The target was the small subunit of exodeoxyribonuclease 7 from Mycobacterium avium.

Target sequence: MANNKKDEQAAAATPISRLGYEACRDELIEVVRQLEQGGLDLDASLNLWERGEQLAKRCEEHLAGARKRIEDALAAGEADDD

Starting minibinder sequence: SEMGRLFPAMMGATRRYRIAIIELDRAFKSGDPEAADRALATFRQARRDRTSIMHQMVEVRARS

Structure prediction before any mutation:
């Protein structure tokens, strides 16, 4: 059985490796907004930045995977077409 | 100070990164593969830029 329904609220609590693309994107945007606001000391900024880096890596994985699936589907269609 | 220079650079890189995320999301949703390719390249470059600045900030902190 897959995980519990935590995807929308999970942005802060769920391990990043388990976030879907949209949850990951939304949390990344929120992290960036907090950094742009300023007012954080260096430790808080670094912690937030590190989470943002992890989120960015996860987003890229989702998009690369989606791109590869599209390429594979197109290539398979072309190869099967006479 | 070194941190005084790095913080504004970090904010600038973060702003460009936010823009790249928004454009990547838009390009992905449009279904246009060429737009998605360009947005992905920009996203990767913006991410590399931020990582470079963060490495410098960590280095400065480690020396202080």
């Amino acid at each position: 059985m897959a995980n519990n329904k935590k995807d929308e609220q999970a942005a802060a609590a769920t391990p990043i490796s388990r976030l879907g693309y949209e949850a990951c994107r939304d949390e990344l945007i929120e992290v960036v907004r907090q950094l742009e606001q300023g007012g954080l000391d260096l430790d808080a900024s670094l912690n937030l930045w590190e989470r943002g880096e992890q989120l960015a890596k996860r987003c890229e994985e989702h998009l690369a995977g989606a791109r590869k699936r599209i390429e594979d589907a197109l290539a398979a269609g072309e190869a099967d077409d006479d | 100070s070194e941190m005084g220079r790095l913080f504004p650079a970090m904010m600038g890189a973060t702003r460009r990164y936010r823009i790249a995320i928004i454009e990547l999301d838009r390009a992905f949703k449009s279904g246009d593969p060429e737009a998605a390719d360009r947005a992905l390249a920009t996203f990767r470059q913006a991410r590399r830029d931020r990582t470079s600045i963060m490495h410098q900030m960590v280095e400065v902190r480690a020396r202080s």

All structures and binding outcomes were predicted from models of the complex, not measured.

## Step 1

The binder received M to V at position 10, D to H at 25 and R to P at 61. M10 had no stable contact, D25 hydrogen-bonded to target Y21 and formed a salt bridge with target R25, and R61 touched target L42 and paired with target D43.

With these changes, predicted affinity fell, and no reliable complex emerged. Losing both salt bridges and putting proline in a helix were plausible causes. The starting design was kept.

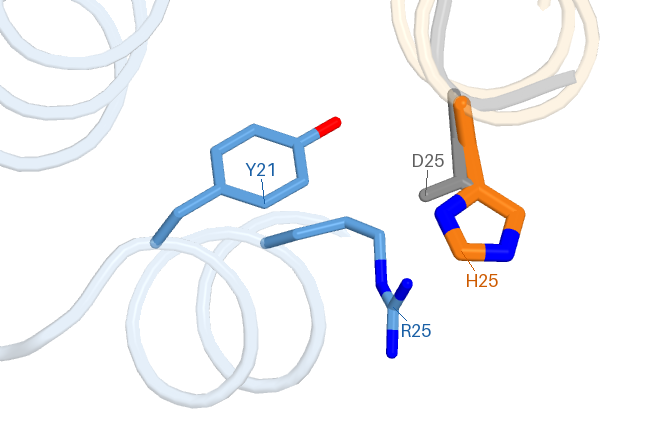
D to H at binder position 25, overlaid on the earlier complex, with the old side chain gray, the new one orange and target Y21 and R25 blue. Only one of the repeated predictions is pictured each time, with dashes for its possible hydrogen bonds; the description keeps to bonds found in a majority of the models.

## Step 2

The changes were M to F at position 3, I to V at 21 and F to Y at 28, all in the binder's first helix. M3 had grazed target L42, I21 lay against target L28 and I29, and F28 against target L63 and A66.

The set was expected to leave binding about as it was, and was not adopted. F3 rested on target L42, V21 kept the isoleucine's partners, and Y28 met target Y21 and L63. Similar side chains apparently did similar work.

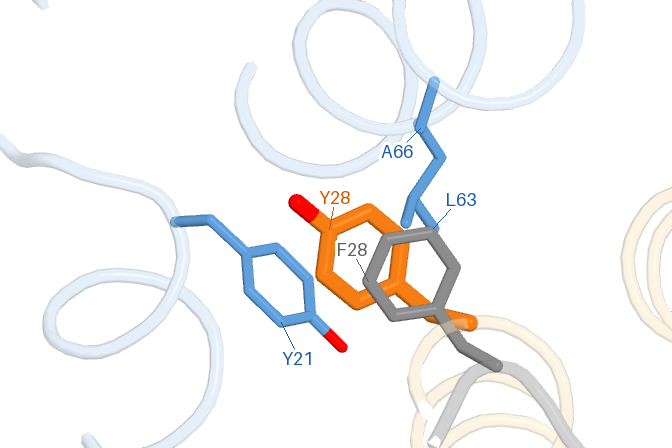
F to Y at position 28, with target Y21, L63 and A66.

## Step 3

This step combined R to D at position 18, I to M at 21 and D to W at 25. Binder R18 had touched target V32 and paired with target E36, I21 contacted target L28 and I29, and D25 bonded to target Y21 and R25.

Predicted binding was worse than that of the starting design, which stayed, and the variant's placement was uncertain. Aspartate at 18 may have repelled target E36, while tryptophan could not replace the charge of D25.

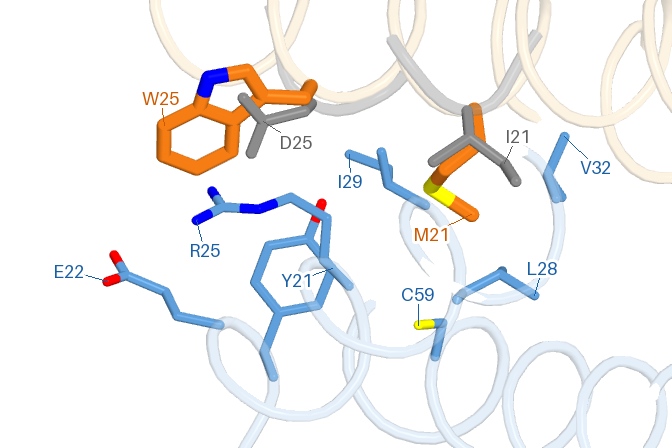
D to W at position 25 and I to M at 21, overlaid on the earlier complex near target Y21, R25, L28 and I29.

## Step 4

Next came D to I at position 25, T to M at 51 and M to Y at 54. Binder D25 had engaged target Y21 and R25. On the second helix, T51 touched target W49 and hydrogen-bonded to target E53, while M54 lay against target L46 and W49.

These changes presumably made the binder inferior in modelled binding, and were dropped. No dependable arrangement was found. Three weaker variants had now lacked D25, suggesting that its polar bonds mattered, though it was never changed alone.

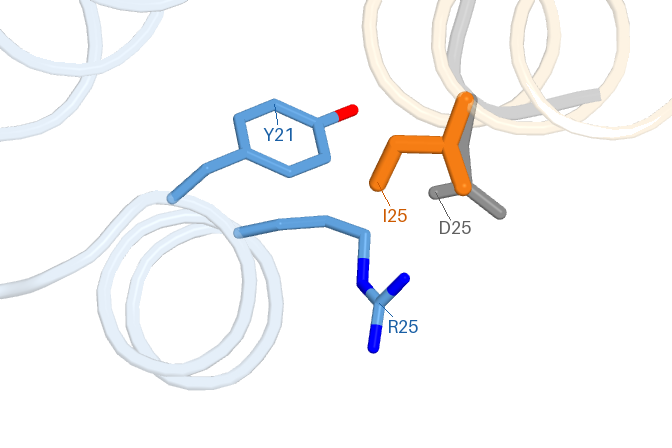
D to I at position 25, overlaid on the earlier complex beside target Y21 and R25.

## Step 5

The binder received T to A at position 14 and M to Q at 54. T14 had contacted target V32 and E36, and M54 target L46 and W49.

Following these changes, the binder was predicted to bind far more tightly, and became the best design so far. A14 sat against target L35 and E36, whereas Q54 only brushed target L46, W49 and E50. Binder M10, M11 and Y17 gained contacts with target L35, G38 and W49, respectively. Small, helix-favoring alanine may have let the first helix settle closer, but its effect was not separated from the glutamine's.

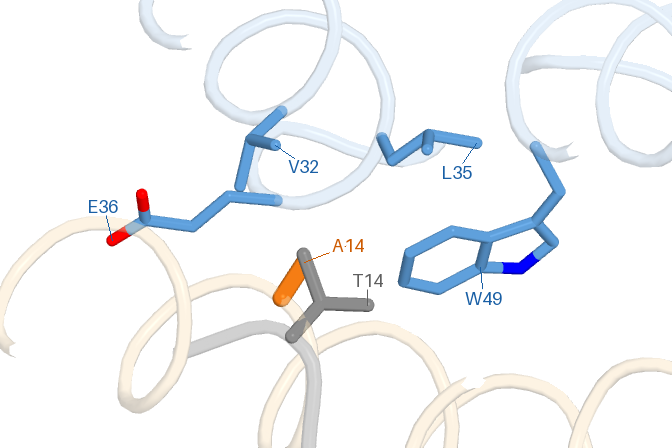
T to A at position 14, with target V32, L35, E36 and W49.

## Step 6

The changes were M to R at position 10, R to N at 15 and Y to F at 17. Binder M10 had touched target L35 and W49, R15 paired with target E36, and Y17 lay against target V32 and W49.

With this set, computed affinity fell sharply, and the variant was discarded. Its contacts could not be assigned reliably. Placing a charge against hydrophobic residues and removing a salt bridge were both likely costs.

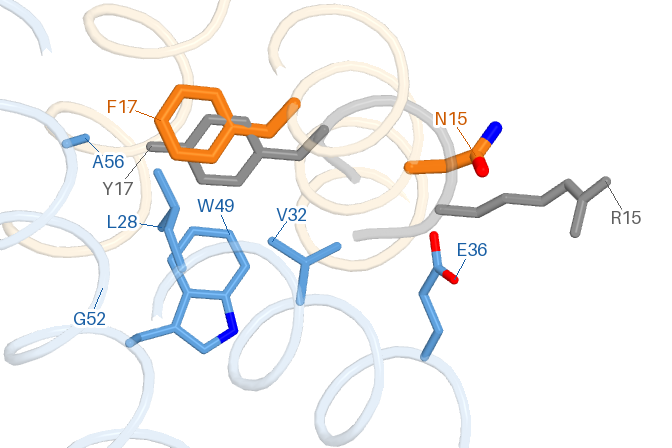
Y to F at position 17 and R to N at 15, with target V32, E36 and W49.

## Step 7

Two binder methionines were replaced: M to S at position 10 and M to W at 57. M10 had contacted target L35 and W49, while M57 nestled among target L42, S45, L46 and W49.

The pair was expected to weaken binding greatly, and was not kept. The model gave no trustworthy complex. Serine was probably too small and polar for its patch, and tryptophan may have been too bulky for its own.

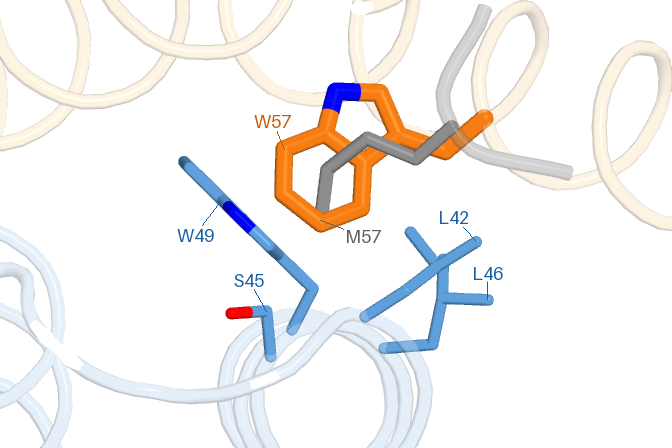
M to W at position 57, with target L42, S45, L46 and W49.

## Step 8

The binder's second helix received A to F at position 36, R to F at 50 and T to G at 51. A36 had grazed target R67. R50 lay against target W49 and E53, hydrogen-bonding to the former's backbone and forming a salt bridge with the latter. T51 by then had no stable contact.

Predicted binding was far better than that of the best design so far, and all three changes were carried forward. F36 rested on target L63 and R67, F50 on target L35 and W49, and G51 lightly met target W49. The two rings plausibly covered enough hydrophobic surface to outweigh the lost polar bonds, although no change was isolated.

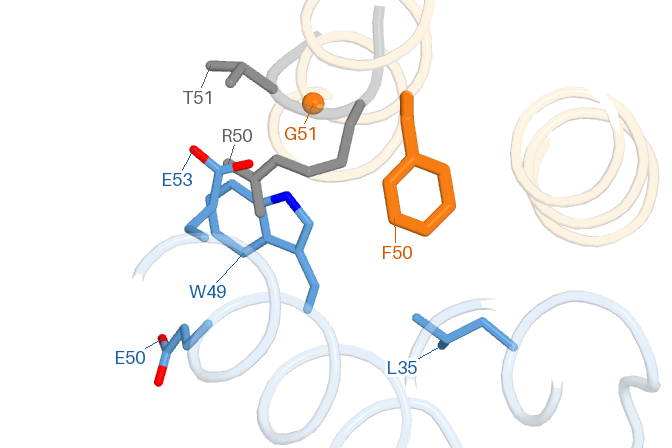
R to F at position 50 and T to G at 51, with target L35, W49, E50 and E53.

## Step 9

This step combined L to Q at position 24, G to Y at 51 and V to L at 58. Binder L24 had contacted target L63, G51 skimmed target W49, and V58 touched target L46.

In modelled binding, the variant was far inferior to the best design so far, and was set aside. Q24 and L58 kept the same partners, and Y51 lay against target W49 and E53. A polar amide beside target L63, or crowding at binder position 51, could have been responsible.

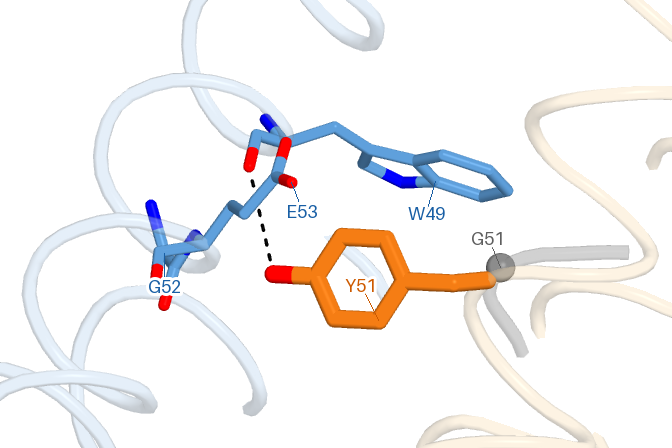
G to Y at position 51, with target W49, G52 and E53.

## Step 10

The changes were F to N at position 28 and D to P at 37. Binder F28 had touched target Y21, L63 and A66, and D37 formed a salt bridge with target R67.

Afterward, the binder was predicted to bind about as tightly as before, and neither change was retained. N28 touched only target L63, and P37 made no lasting contact. Both the ring and the salt bridge therefore seemed dispensable, perhaps because binder F36 also covered target L63 and R67.

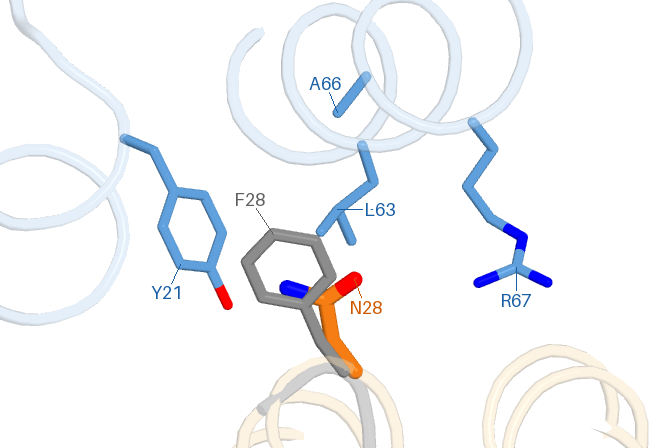
F to N at position 28, with target Y21, L63, A66 and R67.

## Step 11

Next came F to M at position 28 and G to W at 51. Binder F28 had rested on target Y21, L63 and A66, while G51 just reached target W49.

With this pair, predicted affinity dropped steeply, and the variant was rejected. M28 kept the ring's partners, W51 only grazed target W49 and E53, and binder D25 lost its hydrogen bond to target Y21. Since position 28 had tolerated other residues, bulk at 51 was the likelier cause, though the local contacts did not show why.

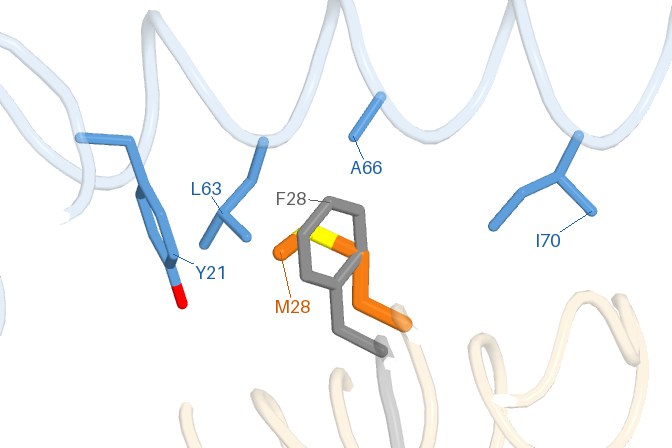
F to M at position 28, with target Y21, L63, A66 and I70.

## Step 12

The binder received M to G at position 11, D to Y at 37 and R to Y at 47. M11 had touched target E36 and G38, and D37 paired with target R67. R47 lay on target A56 and formed salt bridges with target E53 and E60.

The set was expected to weaken binding severely, and was dropped. G11 kept only faint contacts, Y37 had no steady partner, and Y47 leaned on target E53. Position 37 had seemed tolerant, so the lost charge at 47 and lost packing at 11 were the stronger suspects.

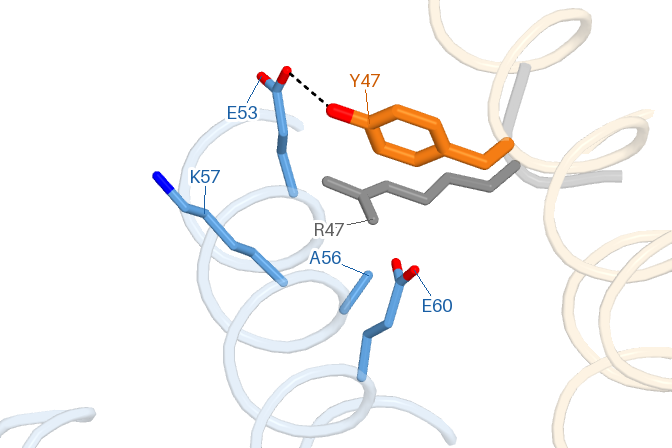
R to Y at position 47, with target E53, A56, K57 and E60.

## Step 13

The changes were Y to M at position 17 and R to H at 47. Binder Y17 had contacted target V32, and R47 bridged target E53 and E60.

Computed binding was far worse than that of the best design so far, which stayed. M17 only brushed target L28, V32 and A56. H47 touched target A56 and hydrogen-bonded to target E53, but formed neither salt bridge. Shorter and mostly neutral, histidine probably suited this acidic patch poorly, though the change at 17 may also have contributed.

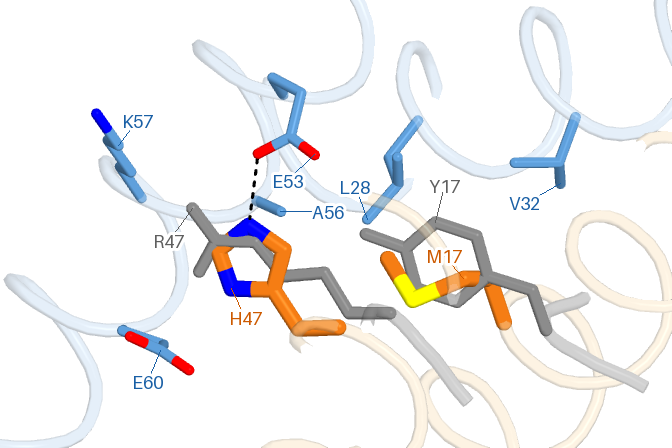
R to H at position 47 and Y to M at 17, with target V32, E53, A56 and E60.

## Step 14

This step paired R to M at position 47 with F to R at 50. Binder R47 had engaged target E53, A56 and E60, and F50 covered target L35 and W49.

The pair made the binder far inferior in predicted binding, and was not kept. M47 touched target K57, while R50 regained its bonds to target W49 and E53. Arginine at 50 apparently could not make up for losing both the charge at 47 and the aromatic ring.

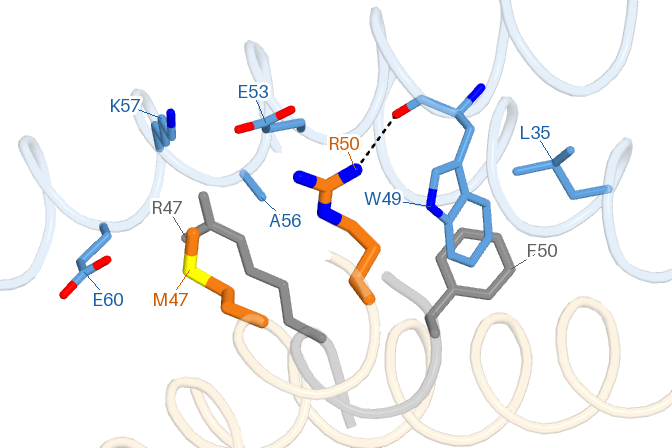
F to R at position 50 and R to M at 47, with target L35, W49, E53, K57 and E60.

## Step 15

Next came M to V at position 10, M to R at 11 and D to Q at 37. Binder M10 had touched target L35, M11 target E36 and G38, and D37 paired with target R67.

Following these changes, the binder was predicted to bind less tightly, and they were discarded. All three new residues made only glancing contacts, and binder A14 lost touch with target L35. The methionines had probably helped seat the first helix.

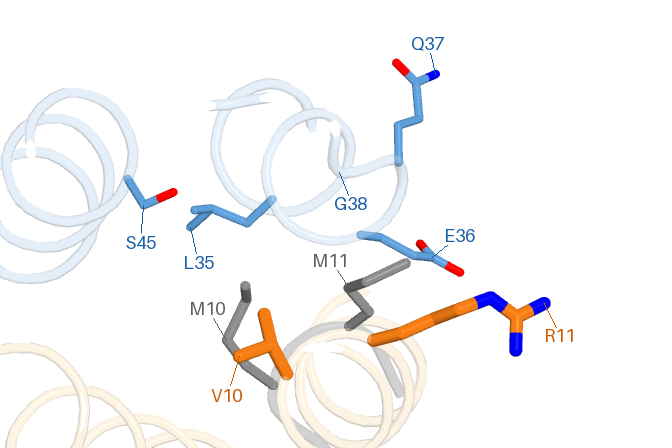
M to R at position 11 and M to V at 10, with target L35, E36 and G38.

## Step 16

The changes were K to H at position 29 and D to E at 37. Binder K29 had paired with target E22 while lying near the like-charged target R25, and D37 paired with target R67.

With this pair, predicted affinity held roughly steady, and the best design so far remained. H29 skimmed target Y21 and R25, and E37 target R67. The lost salt bridges seemed to contribute little, or relief of the repulsion offset their loss.

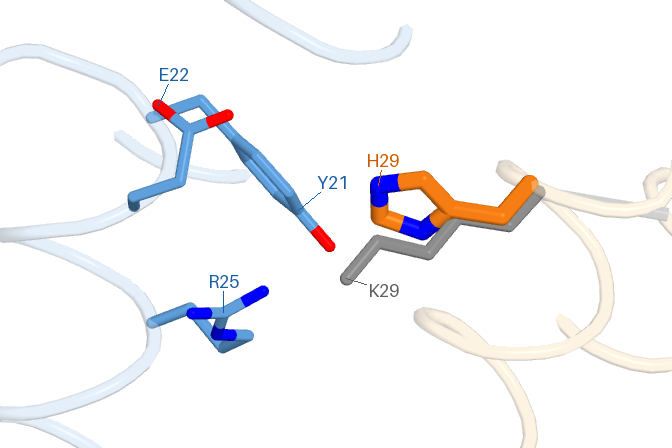
K to H at position 29, with target Y21, E22 and R25.

## Step 17

The binder received F to N at position 43, R to Q at 47 and M to Q at 57. F43 had rested on target E60, R47 bridged target E53 and E60, and M57 touched target L42.

The set was expected to weaken binding greatly, and was rejected. No convincing complex was obtained. Neutral amides presumably replaced neither the hydrophobic packing nor the positive charge.

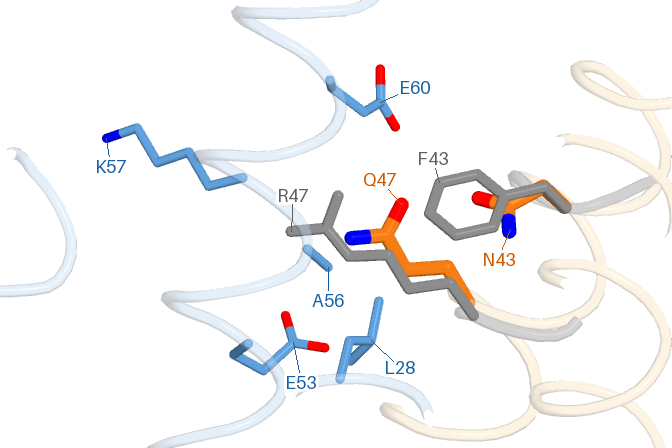
R to Q at position 47 and F to N at 43, overlaid on the earlier complex near target L28, E53, A56 and E60.

## What the predictions favored

The best design overall came from step 8 and was predicted to bind far better than the start. It carried T to A at position 14, A to F at 36, R to F at 50, T to G at 51 and M to Q at 54.

Final sequence: SEMGRLFPAMMGAARRYRIAIIELDRAFKSGDPEAFDRALATFRQARRDFGSIQHQMVEVRARS

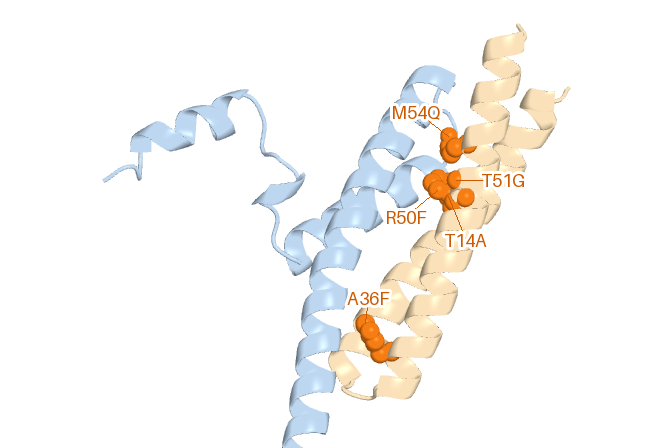
The final complex, with the target pale blue, the binder pale orange and side chains differing from the start as orange spheres.

Because changes always came in groups, preferences at single positions remained inferences. The predictions favored hydrophobic cover for target L35, W49 and L63, supplied by binder F36 and F50 alongside M10 and L24, with M11 and M57 extending the packing. They also favored small residues at binder positions 14 and 51. Two binder charges appeared especially valuable: R47 between target E53 and E60, and D25 beside target Y21 and R25. Binder R15 and R18 added salt bridges to target E36.

Binder positions 28, 29 and 37 tolerated some substitutions despite their contacts. The predictions argued against removing R47 or D25, placing large aromatic residues at 51, or putting polar side chains at 10, 24 or 57, where the binder faced the target's leucines.